# Tuning a minibinder against the Mini-circle protein

Target, the Mini-circle protein (possibly just one domain of it): MNSSVPGQRVLVQLLLEKFDQLVDTVHGIPDELVNFTLPAQASNSPVQILVHCCGMMRRWSSTVNLGVAVPRDRDAEFSAQMEKQDALKLADATRTAFIADLSHTRMHQPPAATLPGRESEYWMGTCEGVLLHVFEELCQHLGHLEITRDVLGLRAS

Starting binder, 67 residues: SEESRRRVIEVTEFIMGKVALAKALGDKVAFEFFLETAIRLMKVLKKKGAPKSFIKKVEDFIERVQQ

Predicted complex (target, then binder):
């Protein structure tokens, strides 16, 4: 953990908590259904949501905050089809790399790089602001994943 | 796994129940949503090699509810 300021430590804890909740939710979905999509507008499978979150996290934590490029194909994320175990291995690798990115992150400093079309976002002023955006995205995607699980009747009682 | 396949059968039965309920209530939006979900689940069952008798049960149900 790279933060000695209480608020920064809470942000890191929340980020990992939400990612872990998303991973645990995918883990709890039957192998046969991790690539299943509901017939709703713009619905994504559990695997697609997880793969997208992995790509999104690393784009912000590495490519943007640290200036260290990580290959990403956003369109491929939303068309991904993977066995559950392969998706969980990707998530584990992502978690490890994300923690390493956070350990090198200077929270109050500007990001090392920007993204086309996002340069003037109010949260782009600091690495911490970028990570708050990552947190926002993880919460949204976790909500979508949980609804998918619940609609299929898979919610643990 | 065996447990995972059993859970897919339980999901399919759960969705079939939702289809039947939506039809009984005259809820067209819910009926269309859950019916399409059931059709997609049937395709998963066929691709993943679920028991033939269960696949037949689901096929017959889908046909019957649309009559």
């Amino acid at each position: 953990m790279n933060s000695s300021v209480p608020g920064q430590r809470v942000l890191v804890q929340l980020l990992l908590e939400k990612f872990d909740q998303l991973v645990d939710t995918v883990h709890g979905i039957p192998d046969e259904l991790v690539n299943f999509t509901l017939p709703a507008q713009a619905s994504n499978s559990p695997v697609q949501i997880l793969v997208h979150c992995c790509g999104m996290m690393r784009r912000w934590s590495s490519t943007v905050n640290l200036g260290v490029a990580v290959p990403r194909d956003r369109d491929a994320e939303f068309s991904a089809q993977m066995e559950k175990q392969d998706a969980l291995k990707l998530a584990d690798a992502t978690r490890t790399a994300f923690i390493a990115d956070l350990s090198h992150t200077r929270m109050h400093q500007p990001p090392a790089a920007t993204l086309p079309g996002r340069e003037s976002e109010y949260w782009m002023g600091t690495c911490e602001g970028v990570l708050l955006h990552v947190f926002e995205e993880l919460c949204q995607h976790l909500g979508h994943l949980e609804i998918t699980r619940d609609v299929l009747g898979l919610r643990a009682s | 796994s065996e447990e995972s396949r059993r859970r897919v059968i339980e999901v399919t039965e759960f969705i079939m129940g939702k289809v039947a309920l939506a039809k009984a209530l005259g809820d067209k939006v819910a009926f269309e949503f859950f019916l399409e979900t059931a059709i997609r689940l049937m395709k998963v069952l066929k691709k993943k090699g679920a028991p033939k008798s269960f696949i037949k049960k689901v096929e017959d149900f889908i046909e019957r509810v649309q009559q």

The site is mostly loop. One stretch of the target runs from G28 to A40, taking in the acidic D31 and E32 and the nonpolar P30, L33, F36, L38 and P39. A second runs from D150 to L154, where a helix ends. The binder meets them with its first two helices.

All the structures and outcomes here come from computation, and none has been measured in an experiment. Each mutant is compared with the parent sequence, meaning the best design up to that point.

## K48H

The binder's K48, on helix 2, rests against the target's E32. With K48H, predicted binding comes out stronger than for the parent sequence, and the mutation is carried forward.

H48 still lies against E32, and the binder's V44 picks up a contact with the target's L33. Lysine looks like the natural partner for a glutamate, but a compact ring may fit better than a long, flexible chain and let helix 2 settle closer.

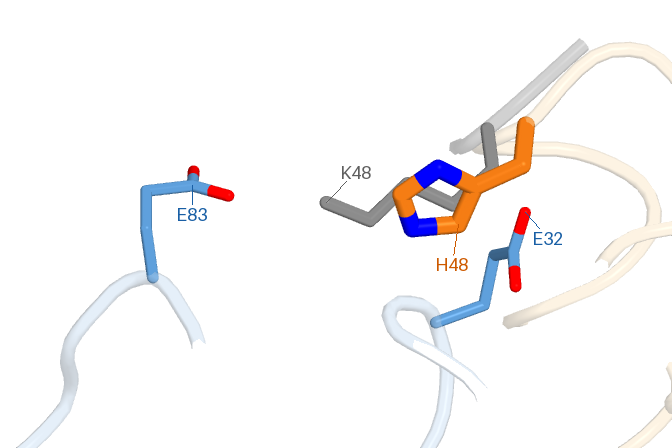
K48H with the target's E32 and E83, showing the old side chain in gray, the new one in orange and target residues in blue. Each close-up shows one of several predicted models, with close polar atoms joined by dashes; only those that persist from model to model count as bonds in the text.

## V11F

V11, on binder helix 1, sits among the target's L33, L152 and L154. According to the prediction, the V11F mutant binds far worse than the parent sequence, so valine stays.

The mutant has no reliable placement on the target. Phenylalanine suits leucines chemically, so the likely problem is size: a space that fits valine may have no room for a ring.

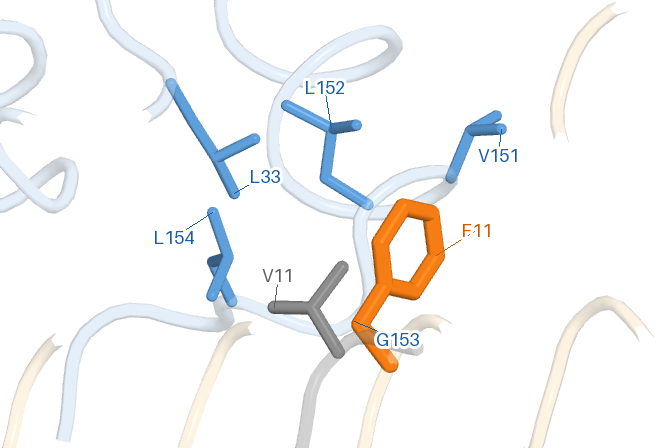
V11F with the target's L33 and V151 through L154.

## R7M

The binder's R7, also on helix 1, hydrogen bonds to the backbone of the target's G28 and leans on P30. For the R7M mutant, binding probably remains about the same, and the parent sequence is kept.

Methionine loses the hydrogen bond but holds on to P30. The useful part of arginine here may be its nonpolar stem, which methionine can imitate.

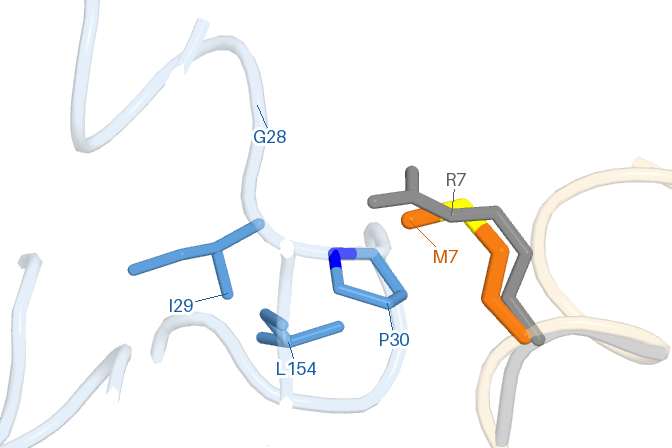
R7M with the target's G28, I29, P30 and L154.

## S4A

Near the start of helix 1, the binder's S4 hydrogen bonds to the target's E32 and to the backbone of D31. S4A leaves a much weaker predicted binder and is dropped.

No dependable binding position emerges. Alanine is serine without the hydroxyl, which suggests that this one group anchors the end of the helix to the acidic loop.

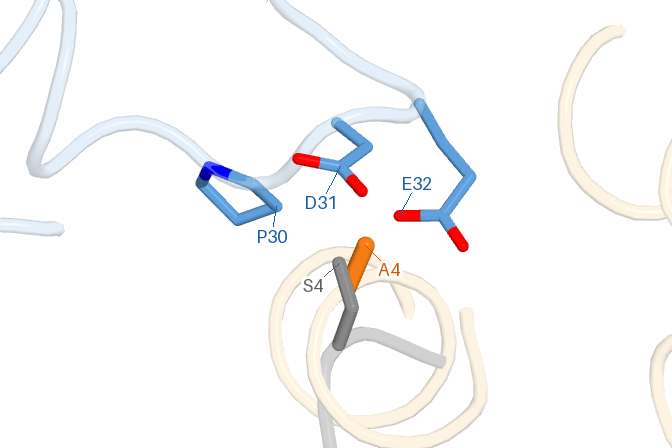
S4A laid onto the parent's pose, with the target's P30, D31 and E32.

## V44H

V44, on binder helix 2, touches the target's E32, L33 and F36. The computed verdict on V44H is greatly weakened binding, so the parent sequence stands.

H44 only grazes E32 and loses both hydrophobic partners. A larger, polar ring is probably a poor match for the patch formed by L33 and F36.

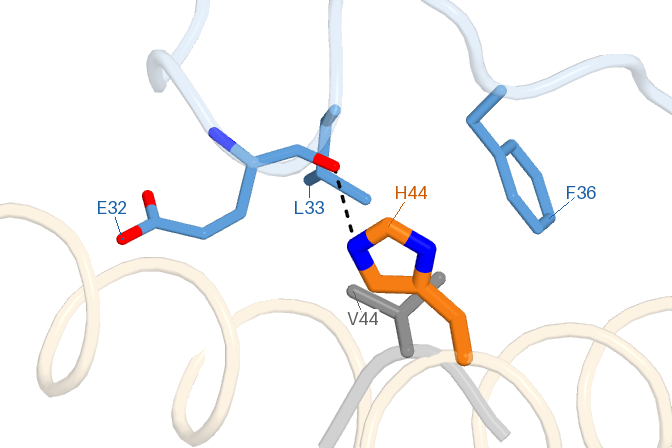
V44H with the target's E32, L33 and F36.

## A50F

A50 lies in the binder loop after helix 2 and makes no lasting contact with the target. With A50F, modelled binding comes out stronger, and the parent sequence now carries both K48H and A50F.

F50 reaches the target's E32, and the binder's V8 regains a contact with P30 that it had in the starting design. The ring probably lies along the glutamate's nonpolar carbons, extending the interface to a place alanine cannot reach.

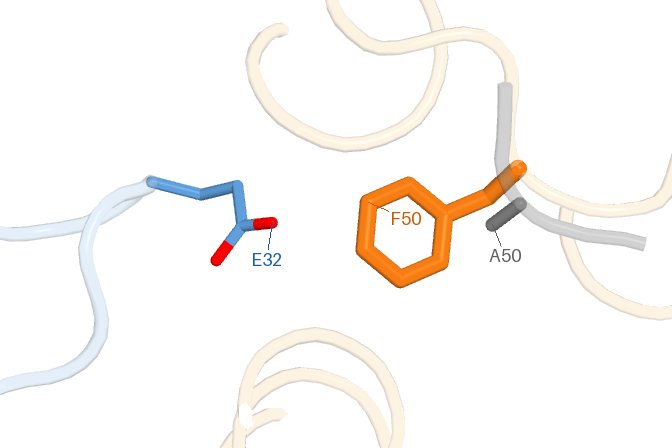
A50F with the target's E32.

## T37Y

The binder's T37, on helix 2, nestles against the target's F36 and P39. The prediction has the T37Y mutant binding far worse than the parent sequence, and threonine is retained.

The complex can no longer be modelled with confidence. An aromatic ring might seem a good neighbour for phenylalanine and proline, but the helix probably runs too close to the target loop to admit one.

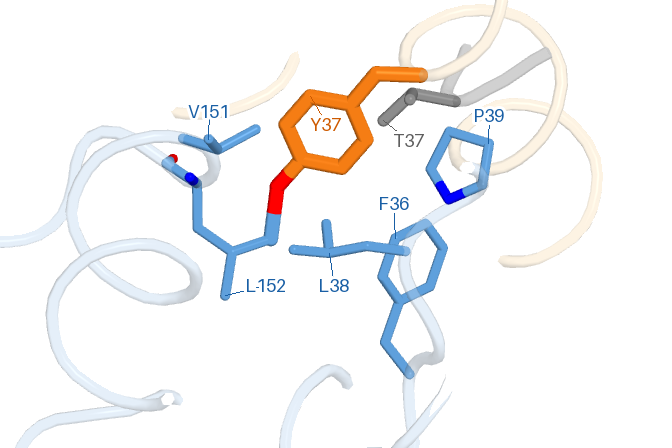
T37Y with the target's F36, L38, P39, V151 and L152.

## F50S

The binder's F50 rests on the target's E32. For the F50S mutant, binding probably deteriorates, so phenylalanine stays.

S50 makes no steady contact, and the binder's V8 lets go of P30, undoing both gains from A50F. A hydroxyl could hydrogen bond to glutamate, but serine appears too short to get there.

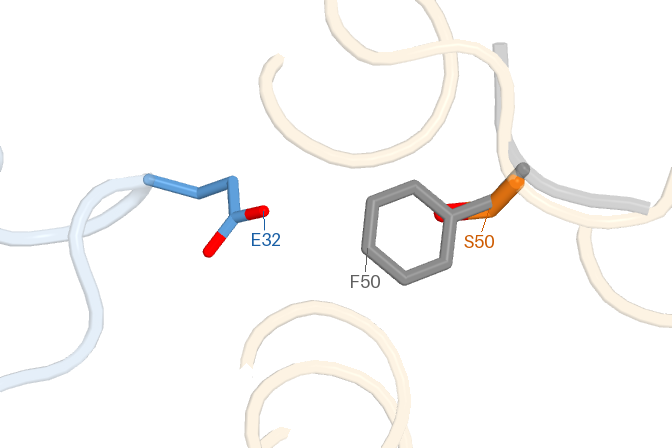
F50S with the target's E32.

## S4P

In the parent sequence, S4 hydrogen bonds to the target's E32 and the D31 backbone. S4P is expected to leave a much weaker binder and is not kept.

P4 touches the target's H144 instead, suggesting that the binder has shifted. Its I15 also loses a contact with the target's L152, and its V44 one with L33. Like alanine, proline has no hydroxyl to offer the acidic loop, which probably explains both results.

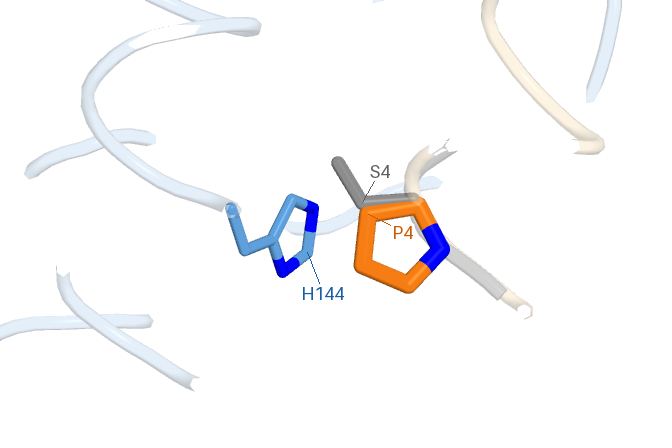
S4P with the target's H144, the old binder laid onto the new pose.

## R5M

R5, on binder helix 1, only brushes the target's E32. The prediction for R5M is sharply weakened binding, and the parent sequence is unchanged.

The mutant finds no convincing position on the target. So slight a contact does not explain so large a drop, though arginine's positive charge may help near the target's D31 and E32.

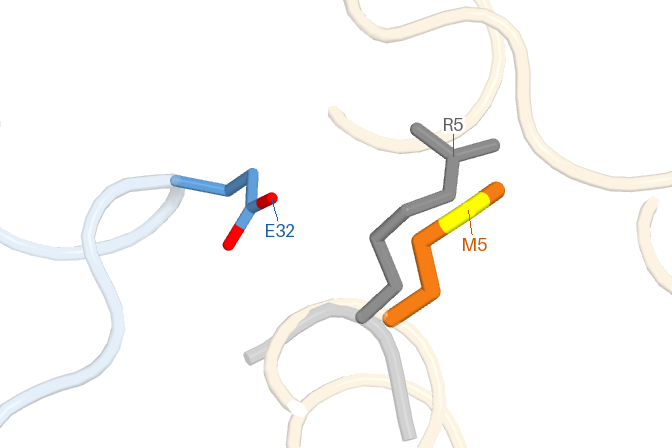
R5M laid onto the parent's pose, with the target's E32.

## R5Y

Here tyrosine replaces the same binder arginine, with its glancing contact to the target's E32. With R5Y, computed binding comes out far weaker than for the parent sequence, so R5 stays.

Again the placement is unreliable. Methionine and tyrosine differ in shape but are both neutral, which fits a role for the charge without proving it.

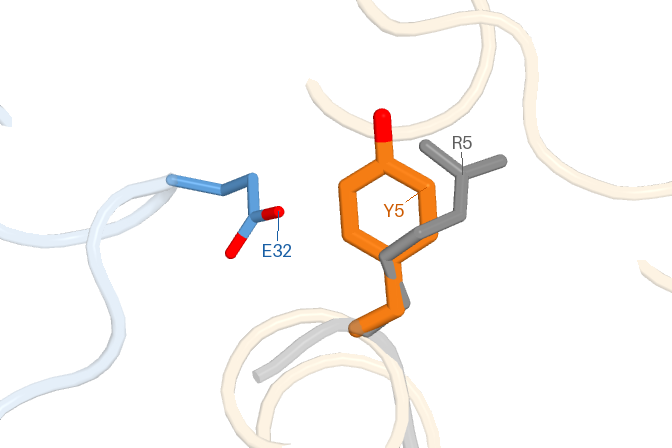
R5Y laid onto the parent's pose, with the target's E32.

## M42R

M42 is on binder helix 2 and has no consistent contact with the target. According to the prediction, the M42R mutant binds about as well as the parent sequence, and it is not adopted.

R42 stays clear of the target too, which is probably why even an added charge makes little difference.

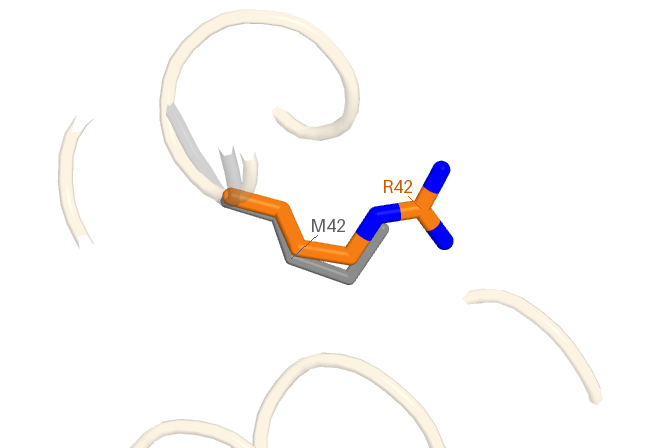
M42R, with no target residue close enough to be drawn.

## F50V

The binder's F50, whose ring lies against the target's E32, becomes valine. Binding probably declines for the F50V mutant, and the parent sequence is kept.

V50 has no lasting contact with the target. Alanine, serine and valine all fall short of E32, so this position seems to need reach, and hydrophobicity alone is not enough.

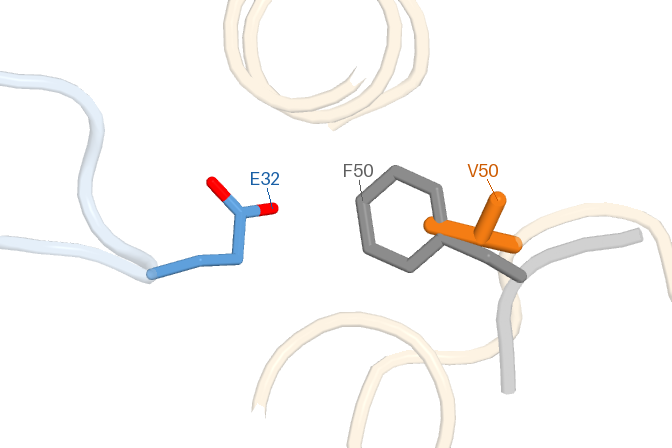
F50V with the target's E32.

## R7M with F50 in place

R7M returns, this time in the parent sequence carrying F50, where R7 still bonds to the target's G28 backbone and touches P30. The mutation leaves a roughly equal predicted binder, and arginine is retained.

As before, M7 keeps P30 and gives up G28. The same result in two backgrounds supports the idea that this hydrogen bond is dispensable.

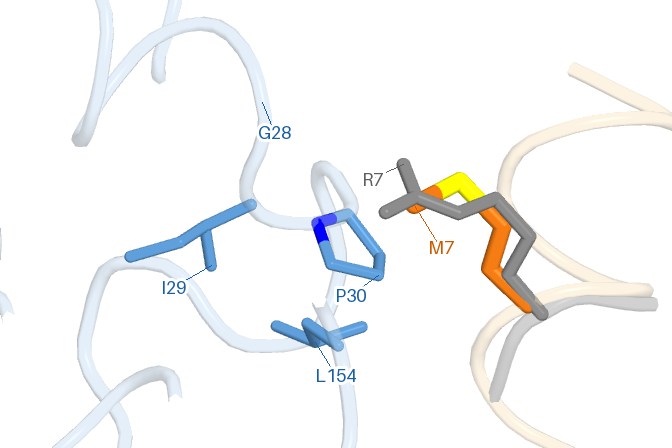
R7M with the target's G28, I29, P30 and L154.

## L41T

L41, on binder helix 2, sits against the target's F36. The computed outcome for L41T is much weaker binding, so leucine stays.

No trustworthy pose is found. Threonine is shorter and more polar, so it probably leaves F36 poorly covered, and it may also make the helix less stable.

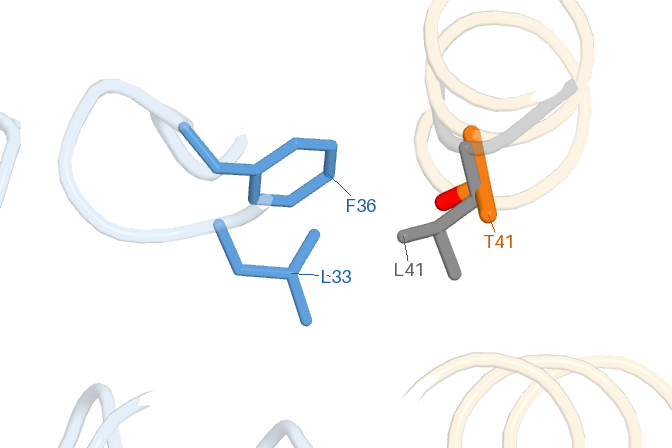
L41T laid onto the parent's pose, with the target's L33 and F36.

## T37K

The binder's T37 is tucked against the target's F36 and P39. With T37K, predicted binding comes out far weaker than for the parent sequence, and the mutation is discarded.

The mutant cannot be placed with any certainty. Lysine brings a charge into nonpolar surroundings, but neutral tyrosine fares badly too, so excess size is the simpler explanation for both.

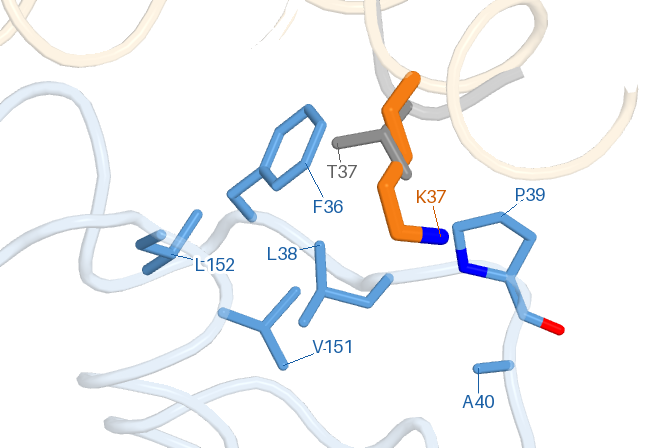
T37K with the target's F36, L38, P39, A40, V151 and L152.

## F14T

F14, on binder helix 1, covers the target's L152 and G153. The F14T mutant is predicted to bind worse than the parent sequence, so phenylalanine is kept.

T14 makes no steady contact, and the binder's neighbouring I15 loses L152 as well. Glycine has no side chain, so it probably offers a flat surface that a broad ring can cover and threonine cannot.

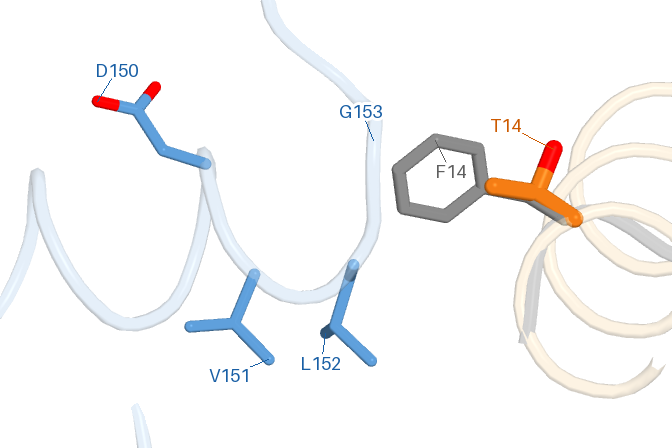
F14T with the target's D150 through G153.

## V65P

V65, on helix 3 near the binder's C-terminus, has no regular contact with the target. For the V65P mutant, binding probably persists about unchanged, and the parent sequence stands.

P65 does not engage the target either. Proline disrupts helices, but this close to the chain's end any fraying likely spares the interface.

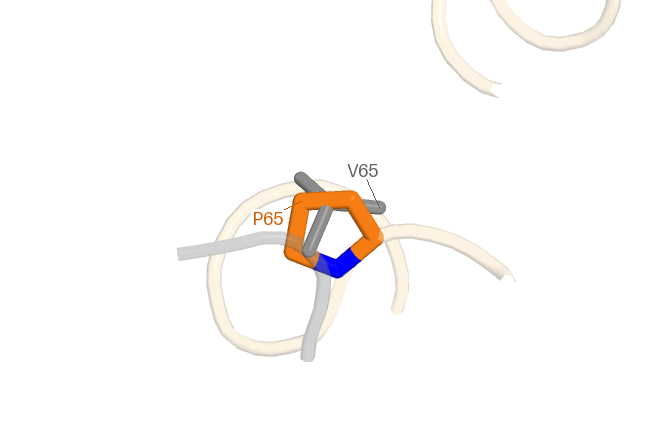
V65P, with no target residue close enough to be drawn.

## The resulting design

The best design carries K48H and A50F. It is predicted to bind better than the starting binder, with a confidently modelled interface.

Final sequence: SEESRRRVIEVTEFIMGKVALAKALGDKVAFEFFLETAIRLMKVLKKHGFPKSFIKKVEDFIERVQQ

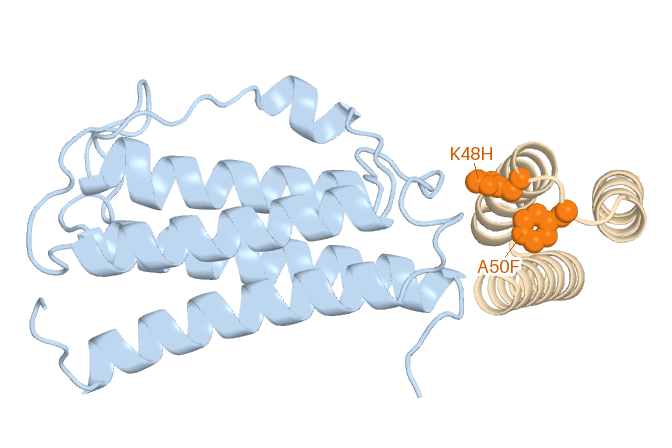
The whole final complex, with the target in pale blue, the binder in pale orange and the changed side chains, H48 and F50, as orange spheres.

## What this target wants

The predictions favor a snug, largely nonpolar centre. On the binder, that means small, branched side chains at V11, T37 and V44, leucine at position 41 against the target's F36, and a broad ring at F14 over its L152 and G153. The binder's V8, I15, F33, E36 and R40 also line the interface, with R40 hydrogen bonding to the target's T37 and L38, but these positions are untested.

Around the target's D31 and E32, the predictions favor a hydroxyl at binder position 4, arginine at 5, histidine over lysine at 48, and a large ring at 50. Position 7 accepts arginine or methionine against the target's P30, and positions 42 and 65 tolerate the changes tried.

The changes to avoid, going by the models, are adding bulk at 11, 37 or 44, shrinking 14, 41 or 50, and removing the serine at 4 or the arginine at 5.